Client: How does my starting design, an 88-residue minibinder, sit on its target, a DUF2164 domain-containing protein?

Starting design: SGMSSSEQRQARSIVAFALIMTDLVMEEFVDRARAGALTPRQRESIEALLERVYERLEEMAEEAGSPALAARARASKRELERRMREAS

Target: MPACTPLDMRFTGESMAIELDKDVRDRAIASLQRYFTENLEEPIGNLQAGALLHFFVEEVGPAIYNLAIADAQSSLHARVAELDIDCHQAPFGYWKKTPVRKR

Computed backbone of the complex, before any changes:
Amino acid sequence: MPACTPLDMRFTGESMAIELDKDVRDRAIASLQRYFTENLEEPIGNLQAGALLHFFVEEVGPAIYNLAIADAQSSLHARVAELDIDCHQAPFGYWKKTPVRKR
Amino acid sequence: SGMSSSEQRQARSIVAFALIMTDLVMEEFVDRARAGALTPRQRESIEALLERVYERLEEMAEEAGSPALAARARASKRELERRMREAS
């Protein structure tokens, strides 16, 4: 039987899998190479840029991912809090209706 | 070590770049922690992740022959730890 995702996965040492589409990965590598050529003392090769990207995605990526999840949680909490306002129905309206029949 | 001078220069440039990027992530994390936007579990988890990144960057800086970059990585880790104590 397949198991549900554990709630404490981060504390077991397992990182959330972050995978870049090939197109995004290739563009990130090219962007890194350009950055090094234009802004740093030593240019880097395609394989070095790929290794650097891999390091960043694997080691720093989980921190960025967890910050993004925190943002999503905050957004959801705000939307839930607005339900009281957005979905409020005024109480005690029964006796305040205008009489339907007038002579 | 076994690296050529060119390889050491490239390794130092890579570590320098990675430190800059990690510091930006750390600043964002600290700002959110200070604003109360993170649960205790999120704060502990993200802090541990960033501390590990700085430790690895320090090791890479030492292998690249740069005591200055290693000291920078250590300083950033200490700064993270200090700011998180203040935010708790």

Consultant: Every structure and outcome here comes from computational prediction, not experiment. Binder helix 1 lays Ile14, Phe17, Met21, Val25 and Phe29 along a hydrophobic target surface that includes Phe36, Leu52, Phe56, Val60 and Leu67. At either end, binder Arg9 and Arg32 form salt bridges with target Glu42 and Asp71. Binder helix 2 runs alongside, from target Gln73 to Phe55.

Client: The first step is Arg9Tyr/Leu38Ile/Leu50Val. Arg9 pairs with target Glu42, loop residue Leu38 grazes target Leu67 and Ala70, and Leu50 rests on target Ala63. How would these swaps change engagement?

Consultant: They greatly weaken predicted engagement, so the starting design stays. No reliable pose emerges. Losing the salt bridge may contribute, but the three swaps cannot be separated.

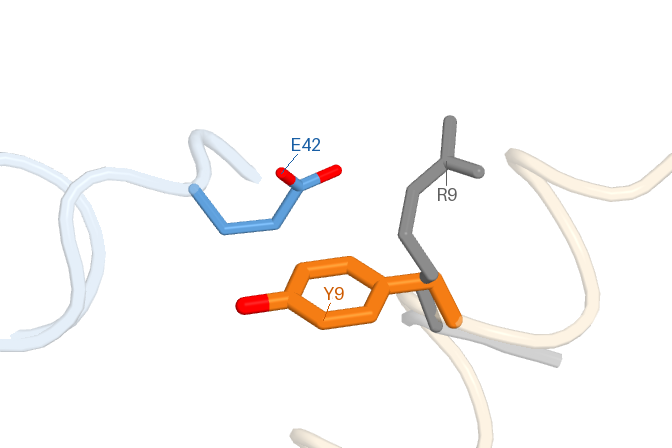
Arg9Tyr beside target Glu42, with the old side chain gray, the new one orange and the target's residues blue. These views use one predicted model apiece and draw its polar contacts as dashes; the text follows the consensus of the predictions, so the two can differ.

Client: In helix 2, Arg56 lies against target Phe55 and pairs with target Glu59; Arg83 in helix 3 has no lasting contact. Should I expect Arg56Lys/Arg83Glu to boost binding?

Consultant: Yes, a boost is predicted, making this the best design so far. Lys56 keeps both interactions and also packs against target Glu59, while Glu83 stays off the interface. That small difference does not establish which swap helps.

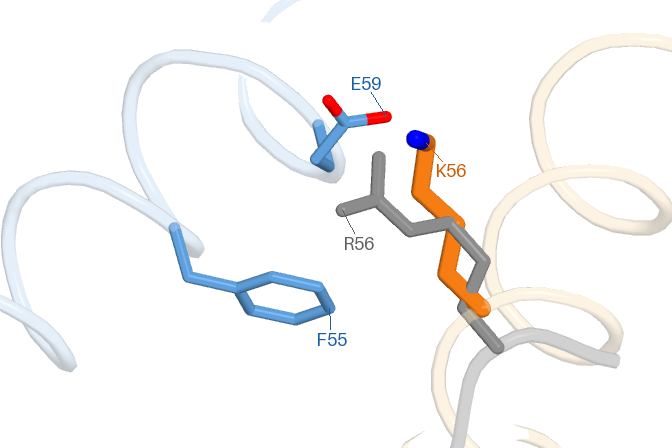
Arg56Lys with target Phe55 and Glu59.

Client: Ser6 and Ile20 in helix 1 and Ala37 in the loop lack stable target contacts. Ser6Arg/Ile20Lys/Ala37Leu would impair recognition. True?

Consultant: Not true; predicted recognition improves greatly, and all three swaps carry forward. Arg6 forms a salt bridge with target Glu42, Leu37 brushes target Ser74, and Lys20 finds no partner. Binder Arg32 also gains packing against target Asp71. The new bridge is conspicuous, but need not be the cause.

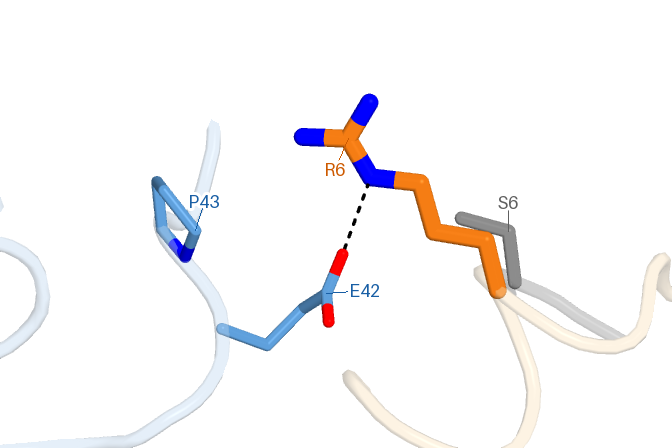
Ser6Arg with target Glu42 and Pro43.

Client: Phe29 leans on target Leu67, while the binder's own Ala70, in helix 3, is off the interface. What would Phe29His/Ala70Val do to engagement?

Consultant: Modelled engagement falls sharply, and the pair is dropped. His29 still meets target Leu67 and hydrogen-bonds to the backbone of target Ala63, but binder Ile46 and Leu50 lose some packing. A polar ring probably suits this greasy patch less well than phenylalanine.

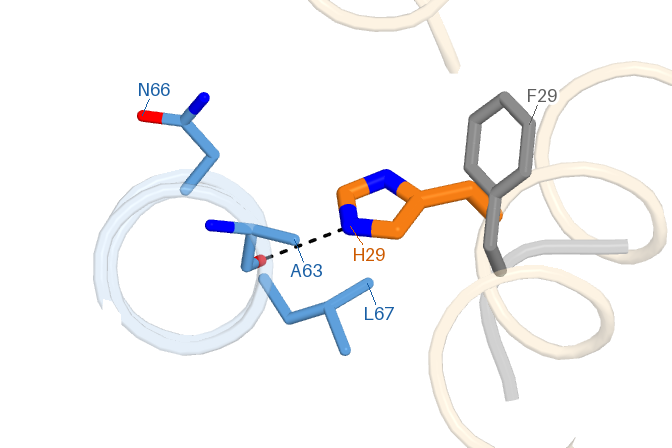
Phe29His with target Ala63, Asn66 and Leu67.

Client: Gln10 hydrogen-bonds to the target's Gln48 and Pro43 backbone, Arg32 pairs with target Asp71, and Ser45 skims target Asn66. Is Gln10Met/Arg32His/Ser45Asp likely to boost binding?

Consultant: No, expect a steep decline; none is kept. Met10 packs without those hydrogen bonds, His32 replaces the salt bridge with a hydrogen bond, and Asp45 loses touch. Weaker polar anchoring at both ends of helix 1 is a plausible cause.

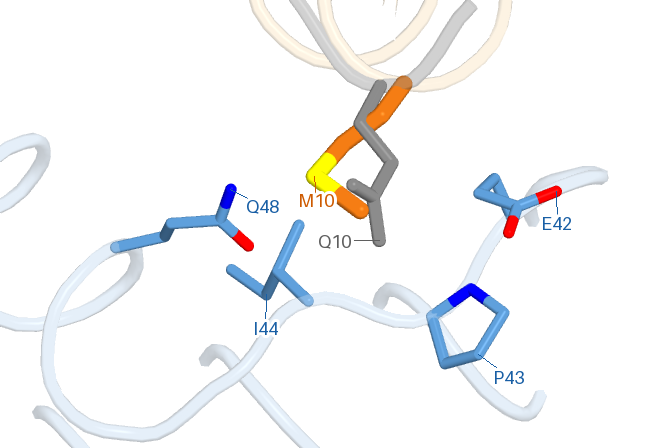
Gln10Met with target Glu42, Pro43, Ile44 and Gln48.

Client: Ala33 in helix 1 has no regular partner, and Lys56 contacts target Phe55 and Glu59. Is it true that Ala33Val/Lys56Arg would impair recognition?

Consultant: No, predicted recognition stays about level, so the best design so far stands. Val33 adds no contact, and Arg56 retains only target Phe55. The salt bridge from position 56 therefore seems dispensable.

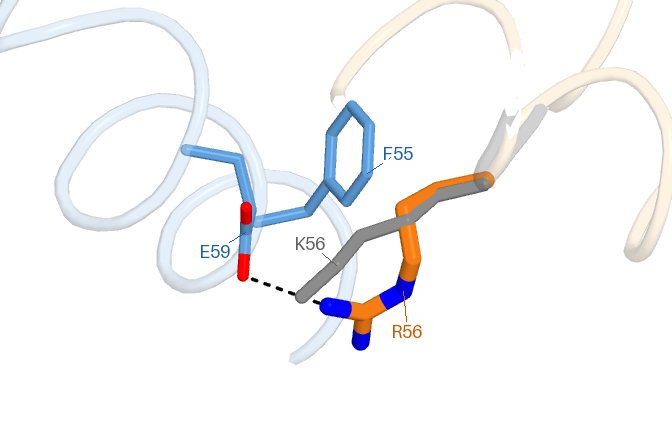
Lys56Arg with target Phe55 and Glu59.

Client: Arg6 pairs with target Glu42, Ala18 touches target Phe56, and Lys56 meets target Phe55 and Glu59. How would Arg6Ser/Ala18Leu/Lys56Arg affect engagement?

Consultant: Computed engagement is essentially unchanged, and the swaps are not adopted. Leu18 reaches target Leu52, Phe55 and Phe56, while the salt bridges from positions 6 and 56 and some neighbouring packing disappear. Gains may offset losses, or neither may matter much.

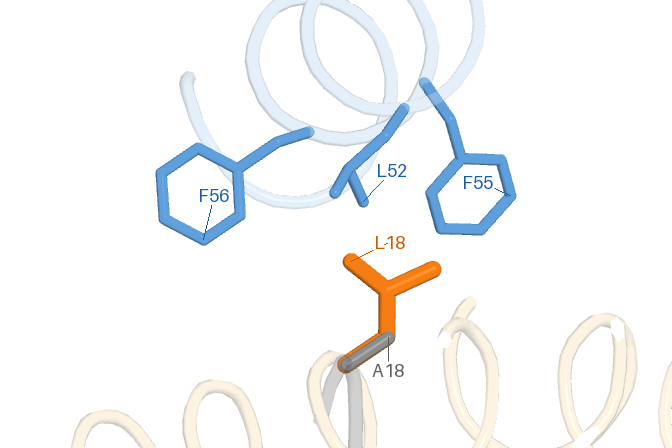
Ala18Leu with target Leu52, Phe55 and Phe56.

Client: Ile14 nestles among target Phe36, Ile44, Gln48 and Leu52, Arg32 pairs with target Asp71, and Leu38 grazes target Ala70. Should I expect a boost from Ile14Glu/Arg32Gln/Leu38Ile?

Consultant: No, expect much weaker binding; this set is discarded. The binder cannot be placed with confidence. Burying glutamate in a largely hydrophobic pocket is probably costly, and neutral Gln32 cannot form a salt bridge.

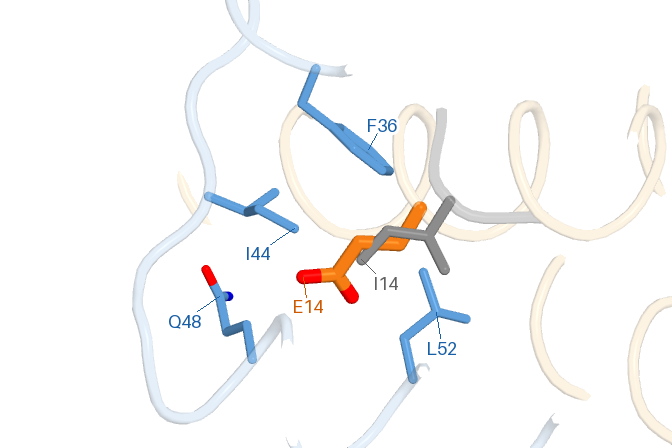
Ile14Glu with target Phe36, Ile44, Gln48 and Leu52.

Client: In helix 2, Ser45 and Arg52 only brush target Asn66 and Glu59, respectively. Ser45Thr/Arg52Thr would impair recognition. True?

Consultant: True, predicted recognition suffers badly, so neither stays. Thr45 rests on target Ala63 and Thr52 still brushes target Glu59, while binder Phe17, Val25 and Arg32 lose some packing. Two beta-branched residues might disturb the helix, but the local contacts do not explain so large a fall.

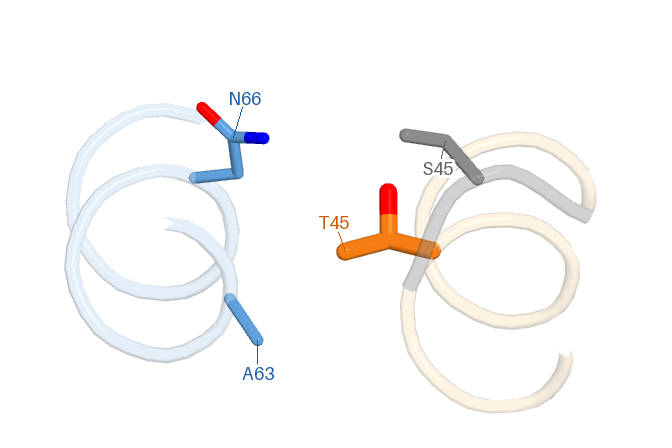
Ser45Thr with target Ala63 and Asn66.

Client: Ser13 lightly touches target Phe36 and Leu40; binder Gln42 lies on target Ala70 and hydrogen-bonds to target Gln73. How would Ser13Leu/Gln42Asn change engagement?

Consultant: It weakens modelled engagement and is set aside. Leu13 meets target Glu42, while the shorter Asn42 keeps the hydrogen bond but loses the packing. Either that loss or a greasy side chain beside a charge could be responsible.

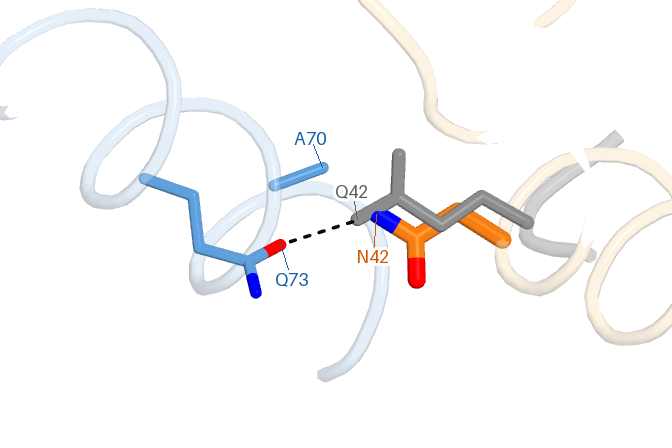
Gln42Asn with target Ala70 and Gln73.

Client: Val53 sits against target Phe55, Glu59 and Val60; binder Leu24 and Ala70 have no lasting contacts. Should Leu24Lys/Val53Ala/Ala70Val boost binding?

Consultant: Yes, a boost is predicted, and this becomes the best design so far. Ala53 touches only target Glu59, and Lys24 and Val70 stay clear. Binder Ala18 gains target Phe55, while Lys56 loses its salt bridge. A smaller residue at 53 may let the helices settle differently, though no swap is isolated.

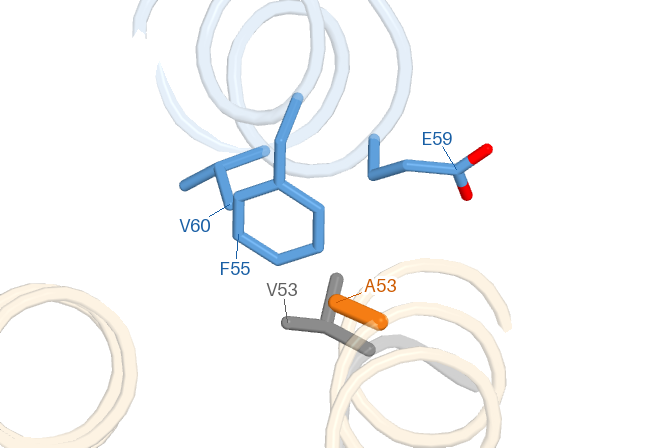
Val53Ala with target Phe55, Glu59 and Val60.

Client: Binder Arg41 and Glu59, both in helix 2, are off the interface, and Ser45 skims target Asn66. Would Arg41His/Ser45Val/Glu59Ala impair recognition?

Consultant: No, computed recognition holds roughly steady, and nothing carries forward. Val45 still skims target Asn66, and the others remain out of contact. Valine is beta-branched too, so branching at 45 alone seems unlikely to explain the threonine result.

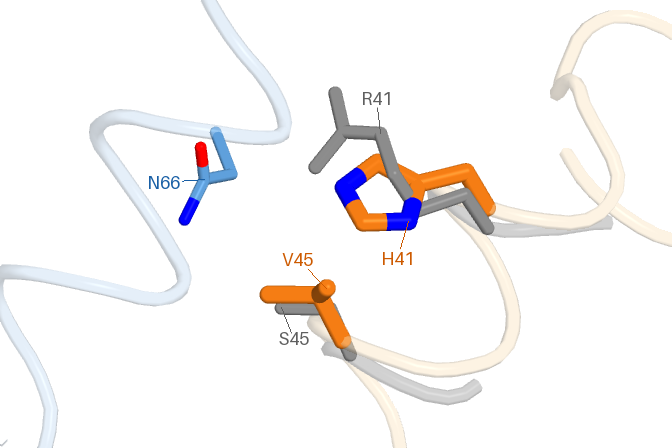
Ser45Val and Arg41His with target Asn66.

Client: Val25 fits against target Val60 and Ile64, Leu38 grazes target Ala70, and Arg52 brushes target Glu59. What would Val25Ser/Leu38Phe/Arg52Lys do to engagement?

Consultant: Predicted engagement weakens, so this step is not kept. Ser25 hardly reaches its neighbours, Phe38 lies on target Leu67 and Ala70, and Lys52 remains marginal. Lost hydrophobic packing at 25 may outweigh anything the new ring adds.

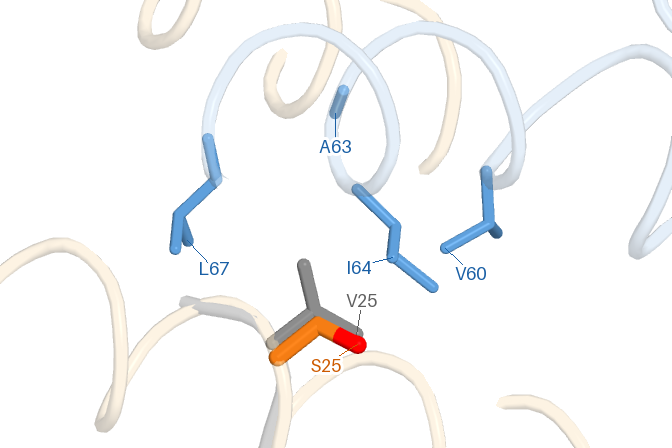
Val25Ser with target Val60, Ala63, Ile64 and Leu67.

Client: Arg6 pairs with target Glu42, Phe17 sits among target Leu32, Tyr35, Phe36, Leu52 and Phe56, and Leu49 covers target Pro62 and Ala63. Should I expect Arg6Lys/Phe17Tyr/Leu49Phe to boost binding?

Consultant: No, expect little change; the best design so far remains. Lys6 just grazes target Glu42, Tyr17 keeps every partner except target Leu32, and Phe49 retains target Pro62. The pocket around position 17 apparently accepts either aromatic ring.

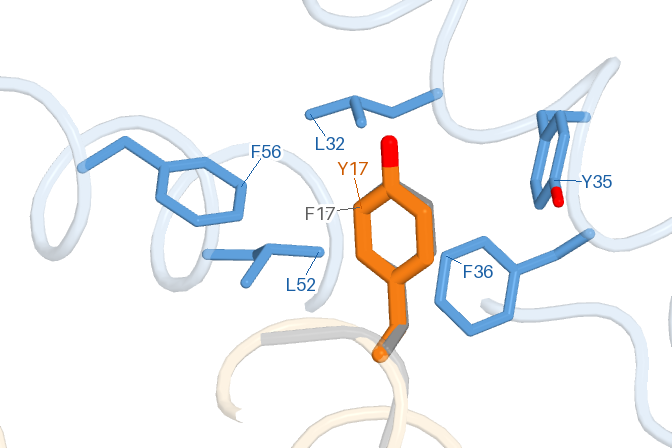
Phe17Tyr with target Leu32, Tyr35, Phe36, Leu52 and Phe56.

Client: Phe17 occupies that pocket, Met21 touches target Phe56, and Leu57 touches target Phe55. Phe17Gln/Met21Glu/Leu57Lys would impair recognition. True?

Consultant: True, predicted recognition is severely impaired, and the set is dropped. There is no dependable pose to inspect. Polar and charged side chains are probably poor partners for this aromatic surface, though their individual shares are unknown.

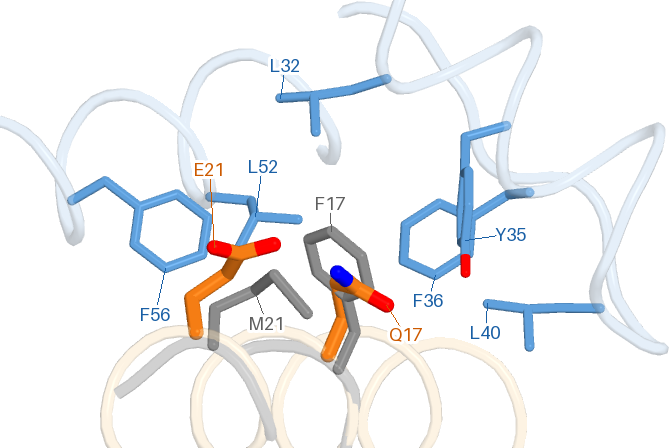
Phe17Gln and Met21Glu laid onto the earlier design's pose, with target Leu32, Tyr35, Phe36, Leu40, Leu52 and Phe56.

Client: Arg6 pairs with target Glu42, Ile46 rests on target Asn66 and Leu67, and Leu57 meets target Phe55. How would Arg6Glu/Ile46Gly/Leu57Val change engagement?

Consultant: It leaves modelled engagement about the same and is not adopted. Glu6 and Gly46 make no stable contacts, while Val57 still meets target Phe55. Neither the Arg6 bridge nor the Ile46 side chain appears essential.

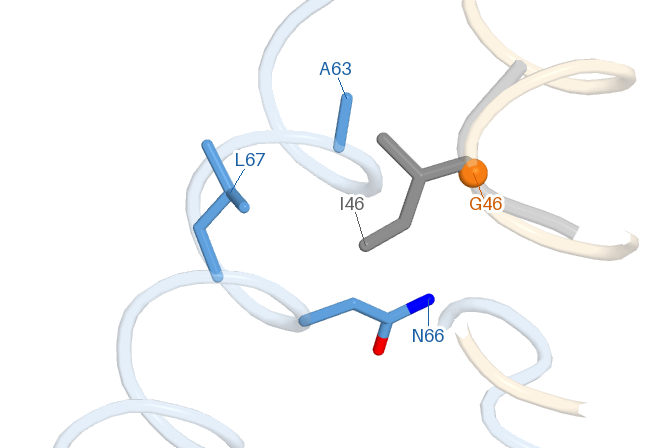
Ile46Gly with target Ala63, Asn66 and Leu67.

Client: Which design comes out best overall?

Consultant: The one carrying Ser6Arg/Ile20Lys/Leu24Lys/Ala37Leu/Val53Ala/Arg56Lys/Arg83Glu. Its interface is confidently modelled, and its predicted binding is far better than the starting design's.

Final design: SGMSSREQRQARSIVAFALKMTDKVMEEFVDRARAGLLTPRQRESIEALLERAYEKLEEMAEEAGSPALVARARASKRELEREMREAS

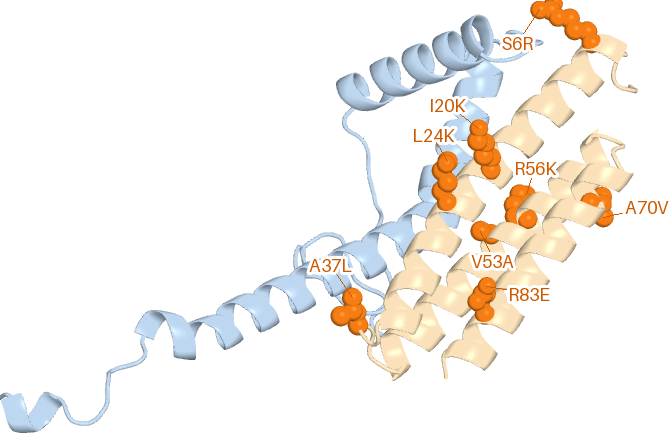
The final complex, with the target pale blue, the binder pale orange and side chains that differ from the start as orange spheres.

Client: What does this target want from a binder?

Consultant: Because swaps come in groups, each position's role is an inference. The predictions favor a hydrophobic stripe on binder helix 1: aliphatic Ile14 and Val25, an aromatic ring at 17, and nonpolar Met21 and Phe29. Polar anchors flank it, with Gln10 hydrogen-bonding to target Pro43 and Gln48, and Arg9 and Arg32 pairing with target Glu42 and Asp71. On helix 2, they favor nonpolar cover for target Phe55 from position 57 and accept a small residue at 53, while positions 6 and 46 look forgiving. Lysines replacing the non-contacting hydrophobic residues at 20 and 24 both accompany predicted gains. The things to avoid are polar or charged residues in the stripe, loss of its anchors, and paired threonines at 45 and 52.